Our target is a PadR family transcriptional regulator from the Terrabacteria group. The site spans a helical surface and a neighbouring region of strands and loop, mixing aromatic rings with many positive charges.

Here is the target: MADIRKQIKKGLLEIAVLDLLLEDDSYGYVIIQKLKEYSDGIFDLKEGTLYPILYRLEDSKYIESYWKTMNELRSKPRKYYKITNEGRKVFSEILEDYNFITGGLNSILNRRKEGKGV

And our starting minibinder, 63 residues forming two helices: HSNESEEERKARMARELQARIDRLLAQLVKELDRNGDDEESEEARRLMDELNATFEALHAAMQ

The two are predicted to dock like this:
């Protein structure tokens, strides 16, 4: 099974992907570059890791895809992803759950710091 | 194929690579659903590696 560090990153990765799509529609390469840049390398992925996440988010109707061709520069079309209204709602719920759960963890951790003295 | 232009050949290659990506992705998601999201399984790693290599080829063909 994946180690605890991988499990933590995996749970956070969906939040990060949805947040990036809240800002702008994007295609896979750009999503990968932004995850790495904005996280200072913490989220350093390849398409083989990202695309199963995108597939499941699209299957759940939280995102949708469309093909976009650049202007007269003869660019080949790229598959862009867009967050849906249901995706925006679920992002807010997931983020609230994350904050609530991590708040609980911090309460446990801070209890030892306050009470121990050792 | 004997009368196929270079640009037509590149476009065909890109379509074929994209179709392969779609198939590999569907297989990978099916494997992850079956094994409880174990990305370290031998089959999942094989599919992820193959998917990464196919995306690399697609990026090169779209240059």
């Amino acid at each position: 099974m994946a180690d605890i560090r991988k499990q933590i990153k995996k749970g956070l990765l969906e939040i990060a992907v949805l947040d990036l799509l809240l800002e702008d529609d994007s295609y896979g390469y750009v999503i990968i570059q932004k995850l790495k840049e904005y996280s200072d390398g913490i989220f350093d992925l390849k398409e083989g890791t990202l695309y199963p996440i995108l597939y499941r988010l699209e299957d759940s109707k939280y995102i949708e895809s469309y093909w976009k061709t650049m202007n007269e520069l003869r660019s080949k079309p790229r598959k862009y992803y867009k967050i849906t209204n249901e995706g925006r709602k679920v992002f807010s719920e997931i983020l609230e759950d994350y904050n609530f759960i991590t708040g609980g963890l911090n309460s446990i951790l801070n209890r030892r710091k306050e009470g121990k003295g050792v | 194929h004997s009368n196929e232009s270079e640009e037509e050949r590149k476009a065909r290659m890109a379509r074929e690579l994209q179709a392969r990506i779609d198939r590999l992705l569907a297989q990978l998601v099916k494997e992850l659903d079956r094994n409880g999201d174990d990305e370290e399984s031998e089959e999942a790693r094989r599919l992820m590696d193959e998917l990464n290599a196919t995306f690399e080829a697609l990026h090169a063909a779209m240059q």

A model computes all the structures and binding changes we discuss; none is measured at the bench. Each variant builds on the best binder so far, the incumbent, and only improvements carry forward.

## Met48→Ile

We begin in the binder's second helix, where Met48 rests on target Thr49. Isoleucine here probably leaves the binder holding less tightly, the prediction says. It touches target Gly48 instead, so methionine's reach or flexibility may suit this spot better.

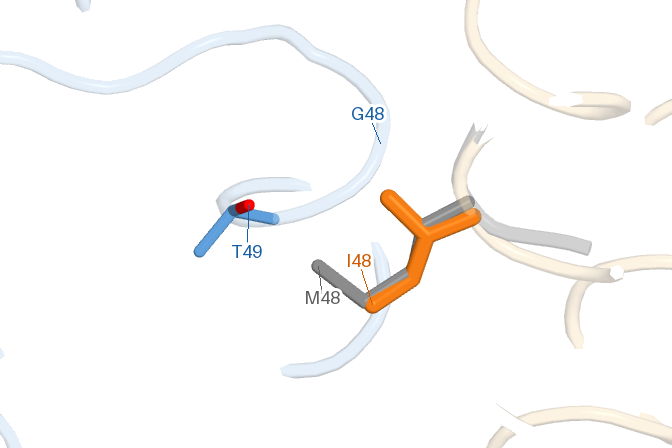
Met48→Ile, with the old side chain gray, the new one orange, and target Gly48 and Thr49 blue. Dashes in these pictures mark polar contacts in a single prediction; the text counts only contacts that most of the models share.

## Leu25→Thr

On the first helix, Leu25 lies against target Tyr51, Pro52 and Tyr55. Were the binder to take on threonine, the expected result would be better binding, so this becomes the incumbent. Thr25 keeps both tyrosines, while binder Asp22 gains a salt bridge to target Lys79 and binder Ala26 meets target Tyr55. A smaller side chain may let the helix settle closer.

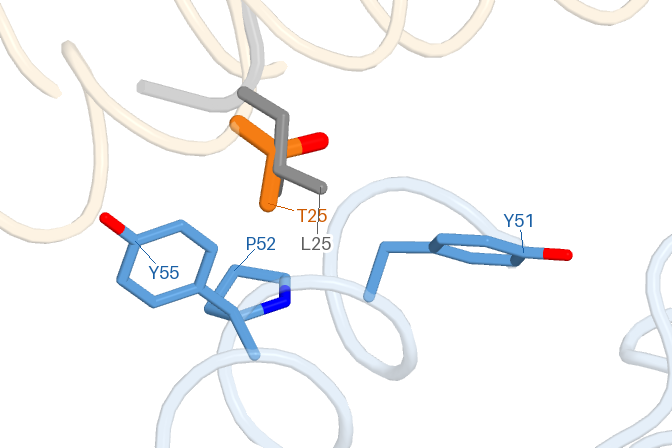
Leu25→Thr beside target Tyr51, Pro52 and Tyr55.

## Glu39→Gln

Glu39, in the binder's connecting loop, has no lasting target contact. The glutamine variant's predicted grip neither tightens nor loosens. Gln39 finds no partner either, which probably explains the indifference.

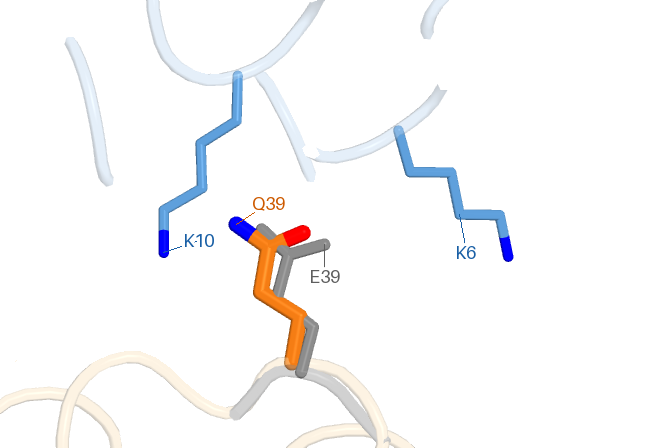
Glu39→Gln, with target Lys6 and Lys10.

## Asp37→Gly

In the same loop, Asp37 touches target Lys10 and forms a salt bridge with target Arg56. Glycine probably leaves binding weaker, according to the model. It only grazes Lys10, and although binder Glu39 now pairs with that lysine, this apparently cannot replace the lost bridge.

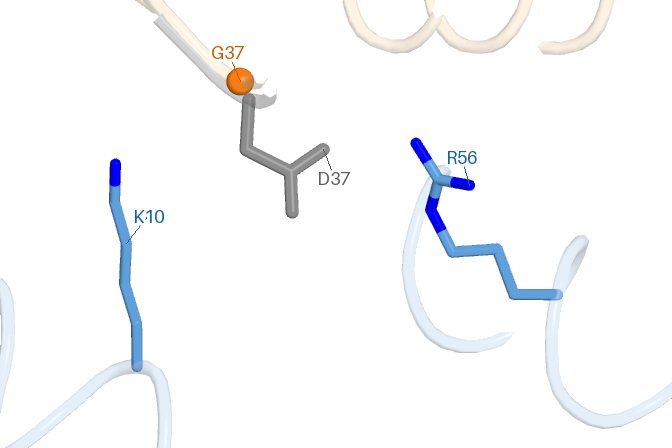
Asp37→Gly near target Lys10 and Arg56.

## Leu32→Tyr

Late in the first helix, Leu32 just brushes target Pro52 and Arg56. Were it tyrosine, predicted binding would improve, and we carry this edit forward. Tyr32 rests properly on the proline, plausibly because an aromatic face fits well against a proline ring.

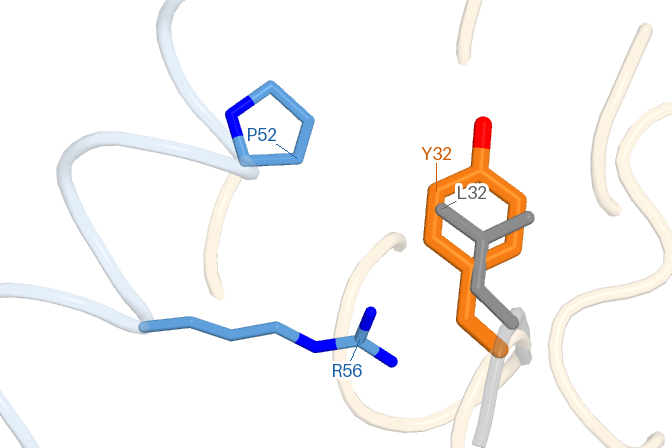
Leu32→Tyr, with target Pro52 and Arg56.

## Lys30→Arg, Met48→Ile, His59→Asn

Binder Lys30 has no steady partner, Met48 covers target Gly48 and Thr49, and binder His59 hydrogen-bonds to target Glu47. This variant's modelled grip loosens greatly. None of the new residues holds a contact, though binder Glu7 and Gln18 reach target Ser75 and Lys79. Isoleucine already hurts alone, but we cannot apportion the larger loss.

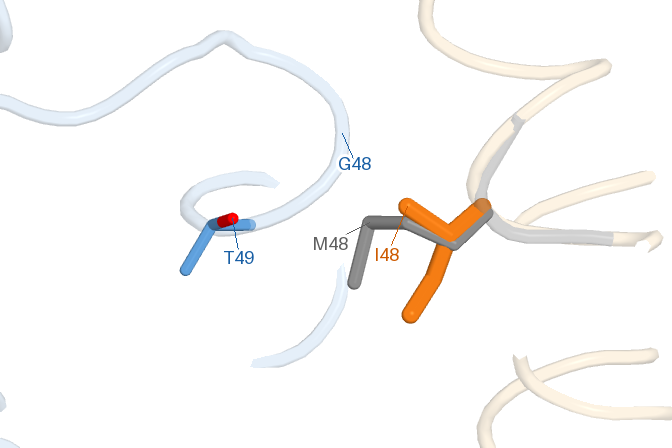
Met48→Ile, with target Gly48 and Thr49.

## Val29→Met

Val29, on the first helix, nestles among target Pro52, Tyr55 and Arg56. Methionine probably leaves the binder far less tightly bound, by prediction. It keeps those neighbours, but binder Leu28 and Tyr32 lose the proline and binder Asp33 loses the arginine. The longer chain seems to prop this stretch away.

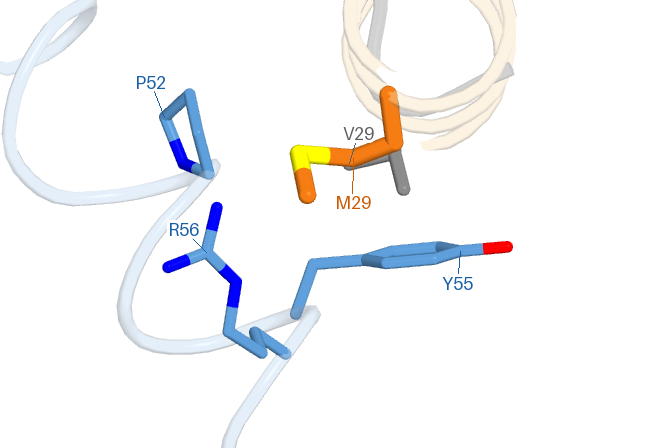
Val29→Met among target Pro52, Tyr55 and Arg56.

## Tyr32→Glu, Asn52→Ala, Phe55→Lys

Binder Tyr32 sits on target Pro52. Binder Asn52 touches target Lys46 and hydrogen-bonds to the target's Gly48 backbone, while binder Phe55 lies against target Glu47 and Tyr51. Were the binder to take all three edits, we would expect a large loss of binding. The model cannot place it reliably, so we have no contacts to read. Trading rings for charges while removing a hydrogen bond may be too much.

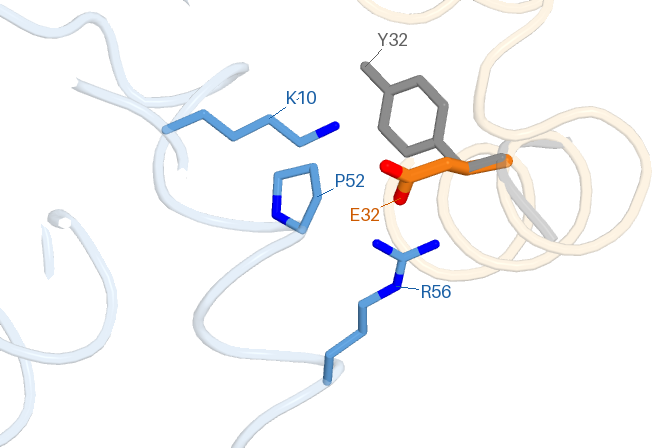
Tyr32→Glu, overlaid on the earlier design's pose, with target Lys10, Pro52 and Arg56.

## Gln18→Tyr

Gln18, on the first helix, leans on target Trp67. The tyrosine variant's computed grip stays about the same, so glutamine remains. Tyr18 adds target Lys79, and binder Ile21 meets target Tyr51. Notice that extra contacts need not bring a gain.

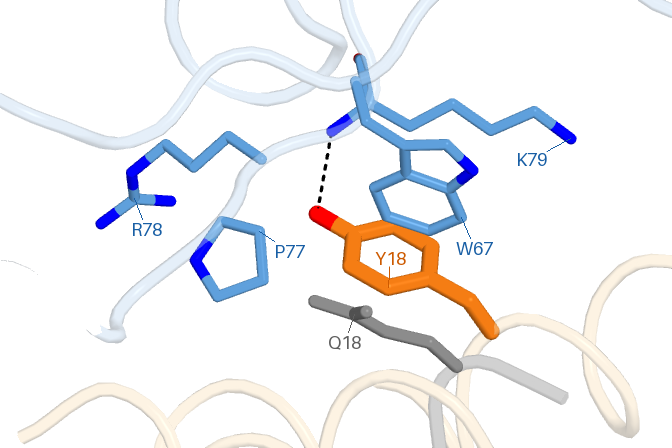
Gln18→Tyr beside target Trp67, Pro77, Arg78 and Lys79.

## Tyr32→Leu, Asp37→Ala, Phe55→His

Here the old residues engage target Pro52, Arg56, and Glu47 with Tyr51, respectively. These edits probably leave binding much weaker, the model suggests. His55 hydrogen-bonds to target Glu47 and Tyr51, but Leu32 and Ala37 scarcely reach the target, and binder Met48, Asn52 and His59 lose contacts. Undoing a helpful tyrosine and removing the loop's salt bridge likely both contribute.

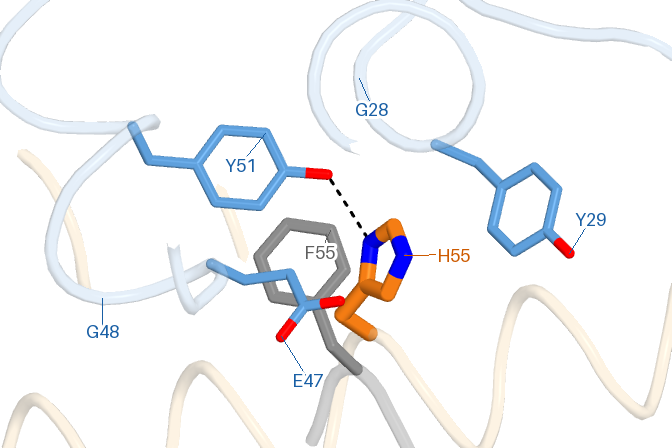
Phe55→His, with target Gly28, Tyr29, Glu47, Gly48 and Tyr51.

## Ala26→Val

Ala26, on the first helix, touches target Tyr55. Were it valine, predicted binding would fall. Val26 touches the same ring, so the contacts offer no explanation; perhaps a branched side chain crowds the spot or suits the helix less.

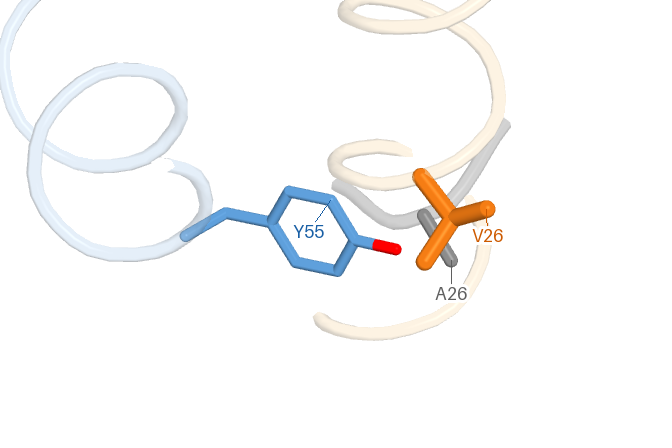
Ala26→Val against target Tyr55.

## Arg15→Leu, Gln18→Tyr, Phe55→Gly

Binder Arg15 has no stable contact, Gln18 meets target Trp67, and binder Phe55 meets target Glu47 and Tyr51. This variant's predicted grip tightens, and all three edits enter the incumbent.

Leu15 now lies on target Trp67 and Pro77. Tyr18 spreads across target Trp67, Arg78 and Lys79, hydrogen-bonding to that lysine's backbone. Gly55 hardly reaches target Glu47, whose backbone now bonds to binder Asn52. Leucine plausibly suits this nonpolar patch amid positive charges better than arginine, and removing phenylalanine may let the helices reseat. We cannot credit any single edit.

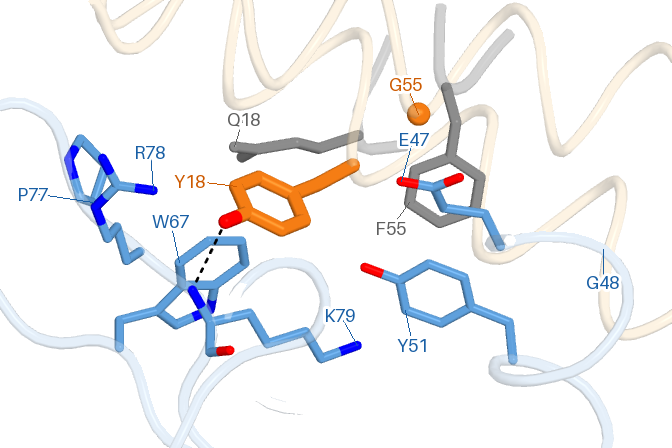
Gln18→Tyr and Phe55→Gly, with target Glu47, Gly48, Tyr51, Trp67 and Pro77 through Lys79.

## Tyr18→Arg

Now take that binder tyrosine, lying across target Trp67, Arg78 and Lys79. Arginine probably leaves the binder holding far more weakly, as modelled. No dependable arrangement emerges, but repulsion from the target's arginine and lysine is a reasonable guess.

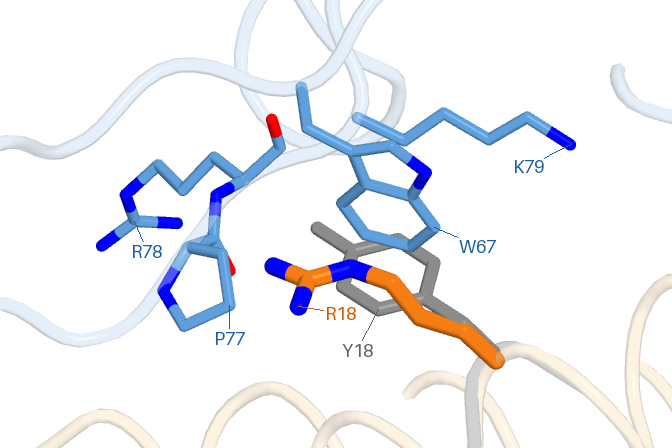
Tyr18→Arg, overlaid on the earlier design's pose, with target Trp67, Pro77, Arg78 and Lys79.

## Tyr32→Gln, Glu39→Asp, Ala61→Asn

Binder Tyr32 covers target Pro52, binder Glu39 now pairs with target Lys6, and the binder's Ala61 backbone bonds to target Lys76. Were we to make these edits, expected binding would hardly change. Asp39 and Asn61 only skim those lysines, while Gln32 hydrogen-bonds to target Arg56, perhaps offsetting the losses.

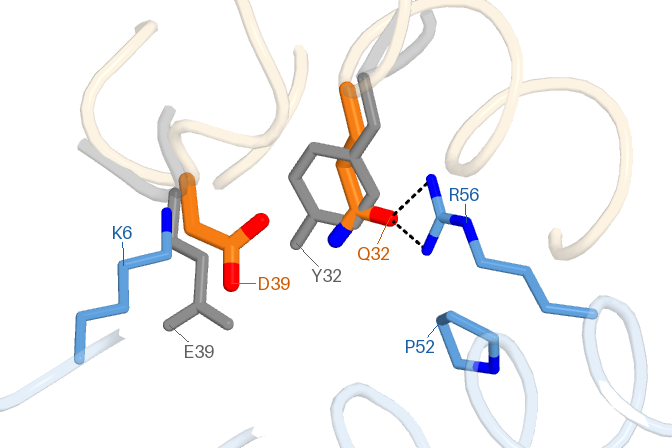
Tyr32→Gln and Glu39→Asp, with target Lys6, Pro52 and Arg56.

## Ile21→Leu, Glu40→Arg, Gln63→Glu

Binder Ile21 touches target Tyr51, binder Glu40 pairs with target Lys6, and the binder's terminal Gln63 bonds through its backbone to target Lys76. The computed grip is essentially unchanged. Leu21 and Glu63 preserve their contacts, while Arg40 drops the salt bridge. That bridge may be dispensable, or balanced by a new one between binder Glu8 and target Arg74.

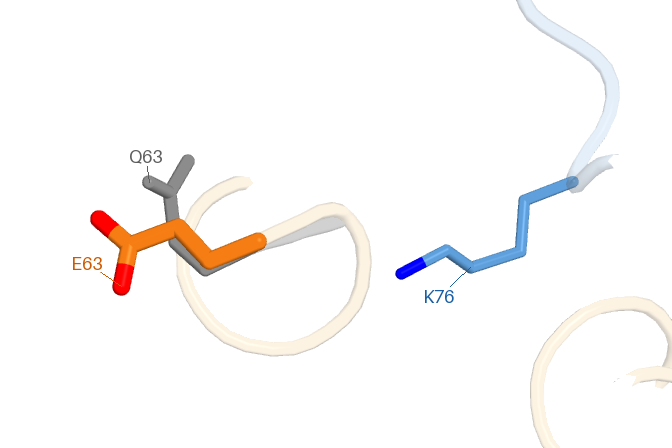
Gln63→Glu beside target Lys76.

## Leu15→Val

Back on the first helix, Leu15 contacts target Trp67 and Pro77. Valine probably leaves predicted binding about as tight. It keeps only the proline, suggesting that reaching the tryptophan from here is optional.

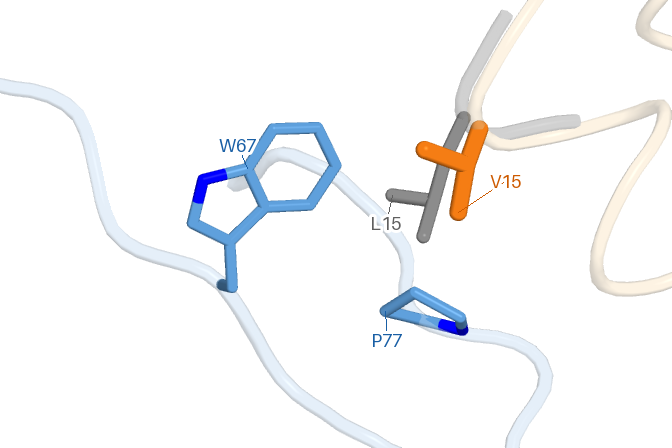
Leu15→Val, with target Trp67 and Pro77.

## Ala11→Glu, Tyr18→Gln, Asp33→Glu

Along the first helix, Ala11 touches target Lys76, Tyr18 spans target Trp67, Arg78 and Lys79, and binder Asp33 pairs with target Arg56. Were the binder to adopt these edits, modelled binding would stay about level. Glu11 shifts to target Pro77, Gln18 keeps target Trp67 and Lys79, and binder Glu33 loses the bridge. A new hydrogen bond from binder His59 to target Tyr29 may compensate.

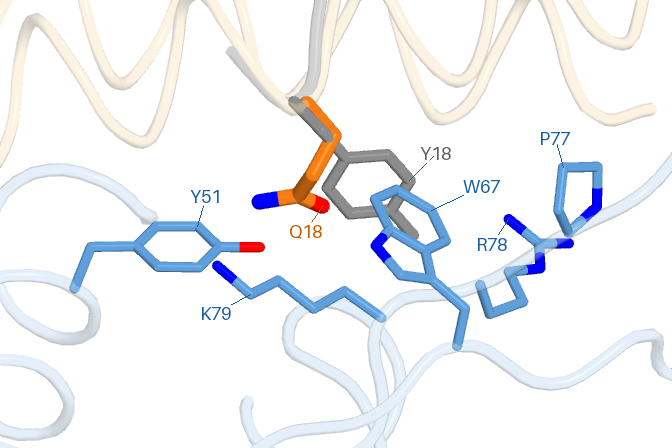
Tyr18→Gln, with target Tyr51, Trp67, Pro77, Arg78 and Lys79.

## What this target wants

Our best design carries Leu25→Thr, Leu32→Tyr, Arg15→Leu, Gln18→Tyr and Phe55→Gly, and is predicted to bind far better than the start, with a confidently modelled interface.

Here is its sequence: HSNESEEERKARMALELYARIDRLTAQLVKEYDRNGDDEESEEARRLMDELNATGEALHAAMQ

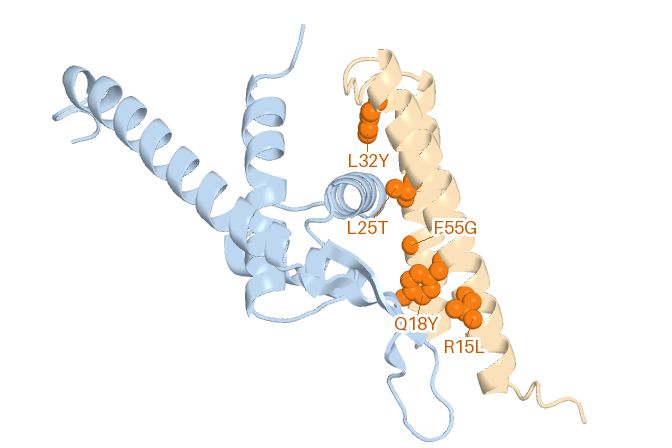
The final complex, target pale blue and binder pale orange, with side chains that differ from the start as orange spheres.

The predictions favor a close fit over target Tyr51, Pro52 and Tyr55, made by the binder's compact Thr25, Ala26 and Val29; the larger residue tried at each does worse. At binder position 32, tyrosine beats leucine, though glutamine is tolerated in combination. They also favor an acidic Asp37 in the binder's loop, facing target Lys10 and Arg56, while the other nearby acids look more negotiable.

On the second helix, methionine is preferred to isoleucine at 48, and Asn52 supplies hydrogen bonds to the target's backbone. Near target Trp67 and Pro77, the predictions favor leucine or valine at binder position 15 and a neutral residue at 18, a pairing tested only alongside binder Gly55. Above all, they warn against arginine at 18 and a long side chain at 29.